Engineer: An aspartate in a short loop between two strands stands out at this site on a putative gamma-glutamylcyclotransferase.

The target is: MSVSLFVYGTLRDPRIQRKVFGRSAKGTSAVLRGFTRAPVRIDGTRYYCIKPSRGRHVRGLILLVTKKELSRIDRYEETTVYARRRVIFADGTSTWVYSKK

The starting antibody Fv is: VH: QVHLVQSGAEVKKPGASVKVSCKASGYTFTDNAIHWVRQAPGQRLEWMGWILPDEGITRYSQKFQDRVTITRDTSASTAYMELSSLRSEDTAVYYCALLVPLNLRSIKYIWGQGTMVTVSS VL: DIVMTQSPDSLAVSLGERATINCKSSQNLFHEFYPVYLLAWYQQKPGQPPKLLFYWASNRASGVPDRFSGSGSGTDFTLTISSLQAEDVAVYYCHQSLTFPSTFGGGTKVEIK

Predicted structure:
């Protein structure tokens, strides 16, 4: 069963997708409201995350991934300051996203 | 095919509670929302709330949030809507509806047959 | 709450003639994430649950005859029945699901003239 994952950083790259969960996924461009980009440093290296922020938005891709693939992506994200959150829309549909803890 | 089967009609007195069931057959409960919508005689449809059965996350319309409780039993593929402190204006047909995303570009809505709840003294 | 206004409230149309139902929302219904207009049309006959005709303004639901069409954008949406049939006598509702709570229009009753 597939779930929606919104990606805005390295997981937009098909090469990273293949490395992390074994295939490239066709992404669809999307805008996620209620978040803004924020820099974060991990061991001296600058990365991007997003954080909740009213009135702001982030451009990225929607990927359809399986729950097994999502578990692999969780392991890829474990070494960072990210947390996986579920964004639930008014109609009860949702997407997963990795955001700042 | 997927369909929703609701419990039978109910007659209640003012001040009582009613609990309507909605069983999904041909489909195992997942992250798909089950909505509850009612329609009083001669009135438009009115959304009451939804539940995401996997985690049990609910949202309620502000109008109903003090009186409605939506629950589920995932092992029985059944959602429940309980409305308390019934009034005569709560007389309505109560529907459950299932939103099923088929993919990012198409969805399917499935409606239960409706449950008539009559509130009278 | 987003207010959904339908016009007309009722409509009498001869068999085989065109029926046109309008729906206006108090806010733009575009959802950038999907990206689509979160506007649906339902048909409801007495004693029956609503039947989905269109979702995302113009996407036809399964089993809906070709004589029905849905169109519109922004705040203005239209349901059209190109050649009214006897089985099309019903009340038609528009519905938005962009914001919480979702809301329905007041309905348009379509009758045979």
């Amino acid at each position: 069963m597939s779930v929606s994952l919104f990606v805005y950083g390295t997981l937009r790259d098909p090469r990273i997708q293949r490395k992390v969960f074994g295939r490239s996924a066709k992404g669809t461009s999307a805008v996620l409201r209620g978040f803004t980009r924020a820099p974060v440093r991990i061991d001296g290296t600058r990365y991007y995350c997003i954080k909740p922020s009213r009135g702001r938005h982030v451009r990225g891709l929607i990927l359809l991934v399986t729950k097994k693939e999502l578990s692999r992506i969780d392991r890829y994200e474990e070494t960072t300051v990210y947390a996986r959150r579920r964004v639930i829309f008014a109609d009860g549909t949702s997407t997963w996203v990795y955001s700042k803890k | 095919q997927v369909h929703l089967v609701q419990s039978g009609a109910e007659v209640k007195k003012p001040g009582a509670s009613v609990k309507v069931s909605c069983k999904a057959s041909g489909y195992t409960f997942t992250d798909n929302a089950i909505h509850w919508v009612r329609q009083a005689p001669g009135q438009r449809l009115e959304w009451m709330g939804w539940i995401l059965p996997d985690e049990g996350i609910t949202r309620y319309s502000q109008k109903f949030q003090d009186r409605v409780t939506i629950t589920r039993d995932t092992s029985a593929s059944t959602a429940y809507m309980e409305l308390s402190s019934l009034r005569s204006e709560d007389t309505a047909v109560y529907y459950c509806a299932l939103l099923v995303p088929l993919n990012l570009r198409s969805i399917k809505y499935i409606w239960g047959q409706g449950t008539m709840v009559t509130v009278s003294s | 709450d987003i207010v959904m206004t339908q016009s007309p409230d009722s409509l009498a149309v001869s068999l085989g003639e065109r029926a046109t139902i309008n729906c206006k929302s108090s806010q733009n219904l575009f959802h950038e994430f999907y990206p689509v207009y979160l506007l649906a049309w339902y048909q409801q006959k007495p004693g029956q649950p609503p039947k989905l005709l269109f979702y995302w303004a113009s996407n036809r639901a399964s089993g809906v005859p070709d004589r029905f069409s849905g169109s519109g954008s922004g705040t203005d949406f239209t349901l059209t029945i190109s050649s009214l049939q006897a089985e099309d006598v019903a009340v038609y509702y528009c519905h938005q699901s962009l914001t919480f709570p979702s809301t329905f229009g007041g309905g348009t009753k379509v009758e045979i003239k």

Analyst: That is Asp91, which hydrogen-bonds through its backbone to HC His35. HC and LC mark the binder's heavy and light chains, each numbered sequentially; unmarked residues are the target's. All structures and binding effects here are computed, not measured.

Engineer: The first mutant pairs HC D31E with LC H31Y. HC Asp31 forms a salt bridge with Arg86, and LC His31 rests on Phe89. Is binding up, down or flat?

Analyst: Far down, by prediction. No reliable binding pose emerges, so contacts cannot say which substitution is responsible.

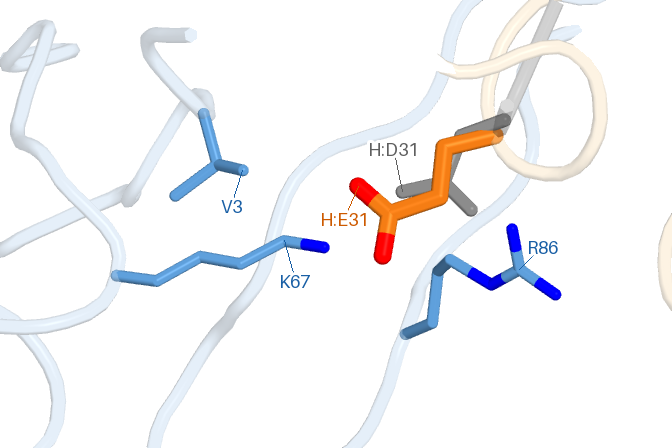
HC D31E, with the old side chain gray, the new one orange, and target Val3, Lys67 and Arg86 blue. Here and below, any dashes link polar atoms that lie close in one sampled model; the discussion ignores those that don't recur across predictions.

Engineer: HC Arg59 grazes Ala90, and HC Arg105 has no steady contact. Is HC R59E with HC R105W a gain or a loss?

Analyst: A large predicted loss, with no dependable pose. Charge reversal or added bulk may matter, but such sparse contacts don't explain it.

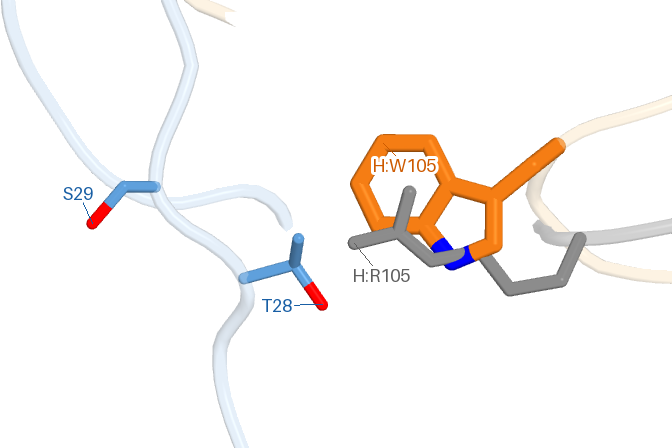
HC R105W overlaid on the earlier pose, near Thr28 and Ser29.

Engineer: HC D31E returns with LC F33I. LC Phe33 nestles among Phe6, Ala30, Val31, Leu32, Ile62, Phe89 and Thr95. Is this mutant worse than the start?

Analyst: Yes, it is predicted to be far worse, and its placement is uncertain. Isoleucine may underfill that hydrophobic pocket, though the longer acid could also contribute.

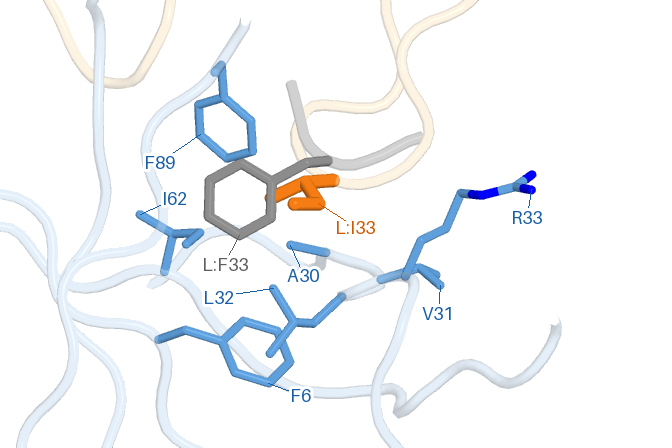
LC F33I among Phe6, Leu32, Ile62 and Phe89.

Engineer: HC Leu99 lies against Thr93, while LC Leu38 makes no lasting contact. Would HC L99Y with LC L38Q compromise the hold?

Analyst: Unlikely; the modelled hold tightens, making this the best design so far. HC Tyr99 keeps the Thr93 contact, and LC Gln38 hydrogen-bonds to Asp91. HC Asp31 switches its salt bridge to Lys67 as HC Asp54 takes up Arg86. Another polar partner for Asp91 plausibly helps, but neither substitution is isolated.

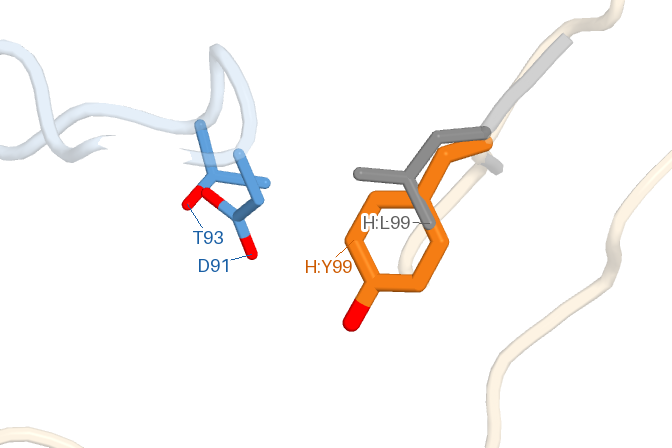
HC L99Y beside Asp91 and Thr93.

Engineer: Building on that, take LC H31W and LC E32H. The histidine being replaced touches Phe89; the glutamate touches Val31 and pairs with Arg33. Is this a poorer binder?

Analyst: Yes, poorer by prediction. LC Trp31 still meets Phe89, and LC His32 hydrogen-bonds to Arg33 and the Val31 backbone. That may not repay the lost salt bridge, or LC Tyr34 leaving Phe89 and Thr93 for Ile62.

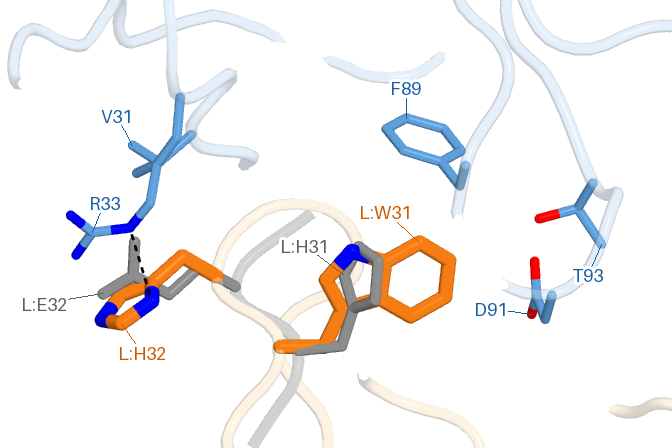
LC H31W and LC E32H with Val31, Arg33 and Phe89.

Engineer: LC Phe33 fills its pocket, and LC Tyr34 leans on Phe89 while hydrogen-bonding to Thr93. Would LC F33V with LC Y34M hurt the grip?

Analyst: Yes, predicted binding weakens sharply, leaving no trustworthy pose. Removing both rings probably sacrifices packing, and methionine has no hydroxyl for Thr93.

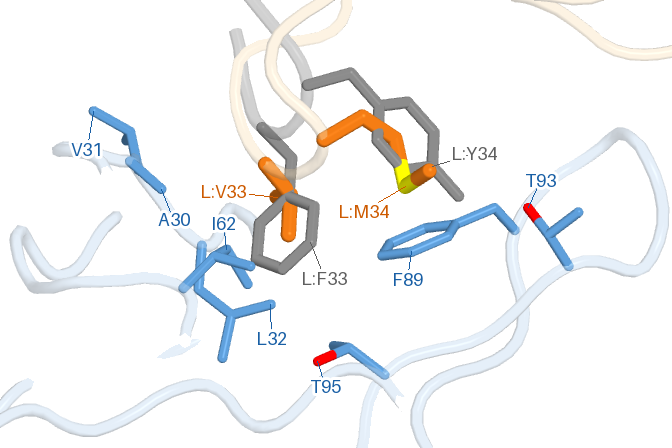
LC F33V and LC Y34M with Leu32, Ile62, Phe89 and Thr93.

Engineer: HC Trp50 covers Ile88, Asp91 and Gly92 and hydrogen-bonds to the backbone of Ala90, a residue LC Leu98 only brushes. After HC W50Y with LC L98Y: up, down or flat?

Analyst: Far down in the prediction, without a settled pose. The tyrosines may crowd the loop or bury their hydroxyls, but their effects can't be separated.

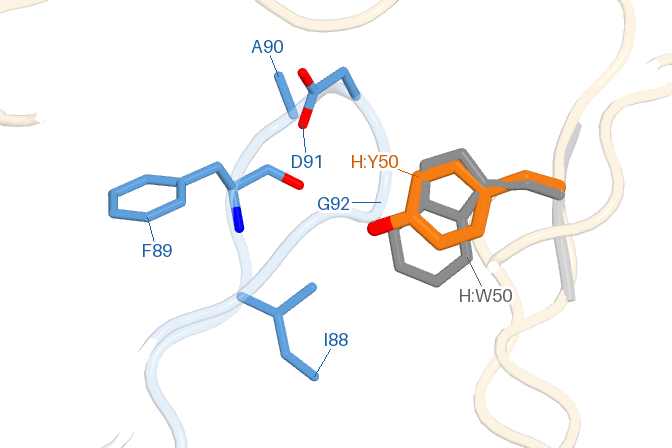
HC W50Y overlaid on the earlier pose, beside Ile88 through Gly92.

Engineer: And replacing that tryptophan alone, with HC W50R: gain or loss?

Analyst: A large computed loss, again with no reliable pose. Arginine probably brings a charge that is costly to bury beside nonpolar Ile88, even with Asp91 nearby.

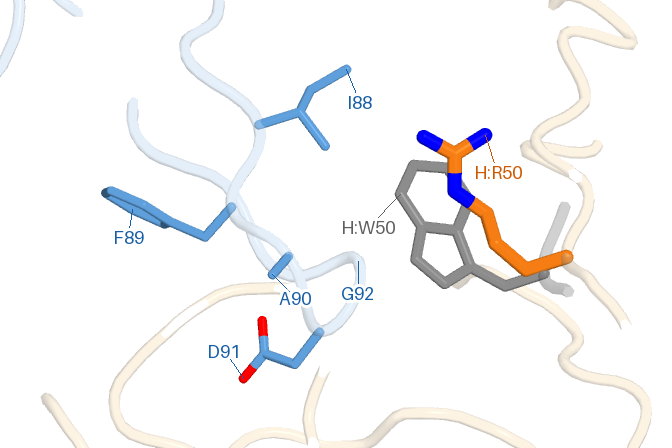
HC W50R overlaid on the earlier pose, near Ile88, Ala90 and Asp91.

Engineer: HC Y99G removes the ring resting on Thr93. Is that worse than the best design so far?

Analyst: Yes, far worse as modelled, with no convincing pose. Leucine and tyrosine both supply bulk here; glycine likely leaves a gap and loosens the binder's loop.

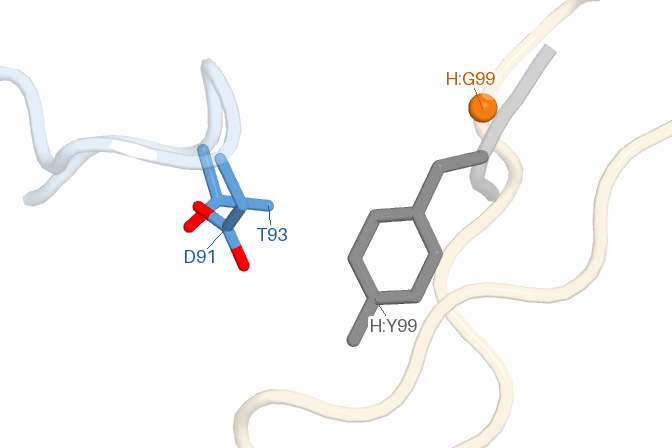
HC Y99G overlaid on the earlier pose, beside Asp91 and Thr93.

Engineer: HC Asp31 now touches Met1 and pairs with Lys67, while LC Tyr34 engages Phe89 and Thr93. Would HC D31F with LC Y34L compromise the hold?

Analyst: Yes, the expected hold is weaker. HC Phe31 reaches Val3, Arg86, Ser94 and Trp96, with a backbone hydrogen bond to Arg86, but LC Leu34 merely skims Ile62. The new packing apparently cannot offset losing the salt bridge and the tyrosine's contacts.

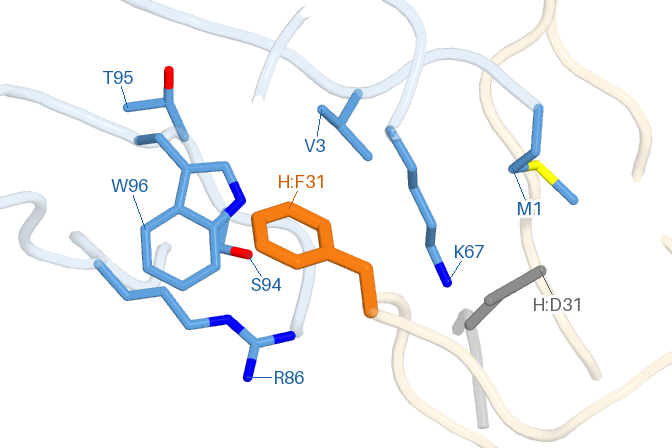
HC D31F among Val3, Lys67, Arg86, Ser94 and Trp96.

Engineer: HC Leu104 sits against Ile62 and Leu64. Does HC L104E make a poorer binder?

Analyst: Yes, a poorer one by prediction. The glutamate keeps only Leu64, and Asp91 loses its LC Gln38 hydrogen bond and HC His35 packing. A carboxylate probably suits this greasy patch badly.

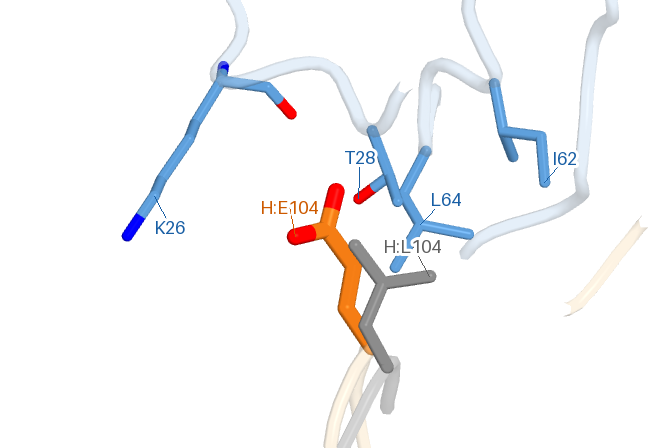
HC L104E near Thr28, Ile62 and Leu64.

Engineer: Would HC L104A with LC F33L hurt the grip? They replace that same leucine and the pocket's phenylalanine.

Analyst: Yes, modelled binding falls steeply, and no pose is dependable. Both hydrophobic contacts probably shrink, though either could dominate.

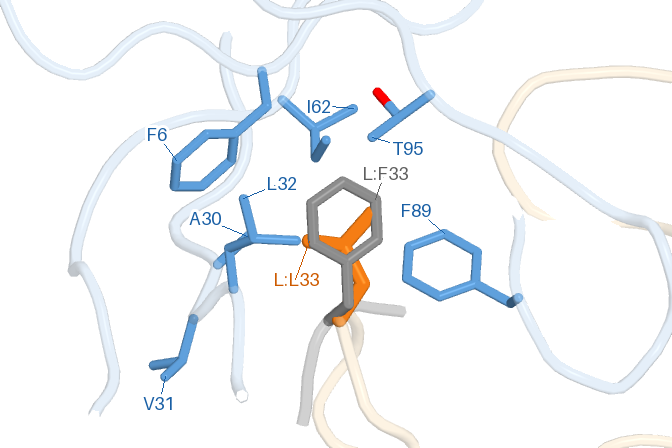
LC F33L among Phe6, Leu32, Ile62 and Phe89.

Engineer: HC L104V changes the leucine on Ile62 and Leu64, and LC L98E the one grazing Ala90. Together, up, down or flat?

Analyst: Down, as computed. HC Val104 keeps only Leu64, LC Glu98 still just brushes Ala90, and LC Tyr34 picks up Ile62. Valine's shorter reach or an extra acid near the Asp91 loop could be responsible.

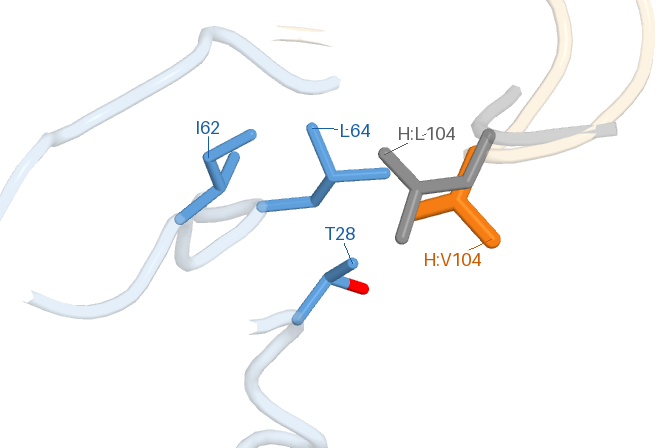
HC L104V with Thr28, Ile62 and Leu64.

Engineer: HC Trp50 spans Ile88 and the Asp91 loop, and HC Pro101 lightly meets Thr93. Is HC W50I with HC P101R a gain or a loss?

Analyst: A predicted gain, so both carry forward. HC Ile50 touches only Gly92, and HC Arg101 has no steady partner. However, HC Tyr99 now contacts and hydrogen-bonds to Asp91, which also meets LC Ser97. A smaller nonpolar side chain may let that loop settle in where tyrosine or arginine would not, though HC P101R may share the credit.

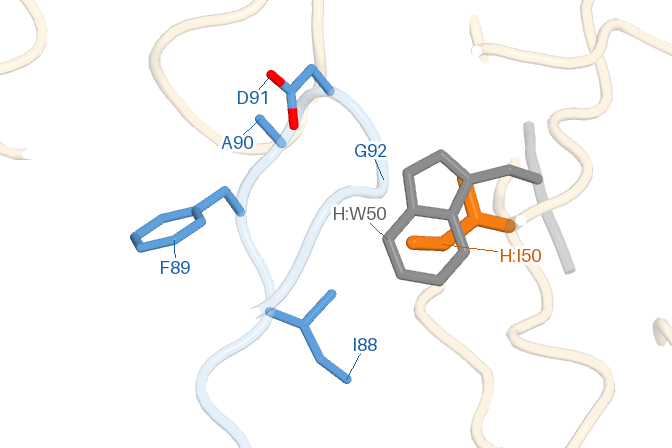
HC W50I beside Ile88 through Gly92.

Engineer: LC Pro35 has no stable target contact. Is LC P35R worse than the best design so far?

Analyst: No, it is predicted to bind better and is kept. LC Arg35 reaches Ser29 and HC Arg101 meets Thr93, while HC Leu104 leaves Leu64. Longer reach or a backbone freed from proline may explain it.

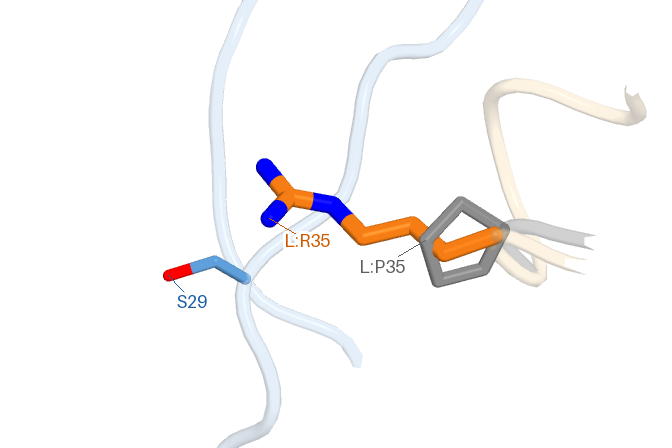
LC P35R next to Ser29.

Engineer: LC Phe33 occupies its pocket, now with a backbone hydrogen bond to Val31, and LC Phe100 covers Ile88, Phe89 and Ala90. Would LC F33V with LC F100M compromise the hold?

Analyst: Yes, severely, the prediction says. LC Val33 retains only Leu32, Ile62 and Phe89, and LC Met100 only Ala90. HC Leu104 regains Leu64 and LC Tyr34 presses on Thr93, but the lost aromatic packing likely outweighs both.

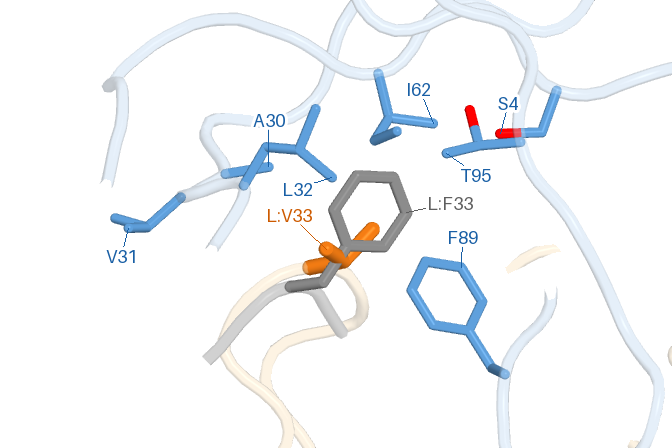
LC F33V with Val31, Leu32, Ile62 and Phe89.

Engineer: Which design is best overall?

Analyst: The one carrying HC W50I, HC L99Y, HC P101R, LC P35R and LC L38Q. It is predicted to bind far better than the start, with a confidently modelled interface.

Its sequence is: VH: QVHLVQSGAEVKKPGASVKVSCKASGYTFTDNAIHWVRQAPGQRLEWMGIILPDEGITRYSQKFQDRVTITRDTSASTAYMELSSLRSEDTAVYYCALYVRLNLRSIKYIWGQGTMVTVSS VL: DIVMTQSPDSLAVSLGERATINCKSSQNLFHEFYRVYQLAWYQQKPGQPPKLLFYWASNRASGVPDRFSGSGSGTDFTLTISSLQAEDVAVYYCHQSLTFPSTFGGGTKVEIK

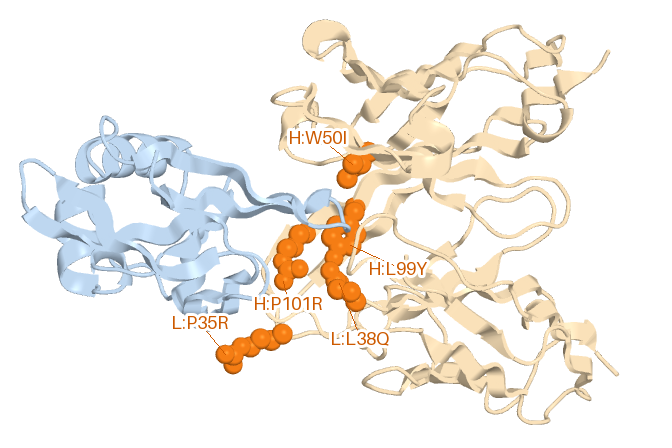
The final complex, with the target pale blue, the binder pale orange, and side chains that differ from the start as orange spheres.

Engineer: What does this target want from a binder?

Analyst: The predictions favor aromatic rings around Phe89: LC Phe33 in the pocket, LC Phe100 alongside, and LC Tyr34 hydrogen-bonding to Thr93. Every mutant replacing one fares worse, though always with a second substitution.

They also favor hydrogen-bond partners for Asp91, namely HC His35, HC Tyr99 and LC Gln38, with a nonpolar residue at HC position 50. Acids match the target's arginines, LC Glu32 at Arg33 and HC Asp54 and HC Glu55 at Arg86, while LC Arg35 extends the interface to Ser29. They argue against glycine at HC position 99, arginine at HC position 50, and an acid, or possibly anything shorter than leucine, at HC position 104.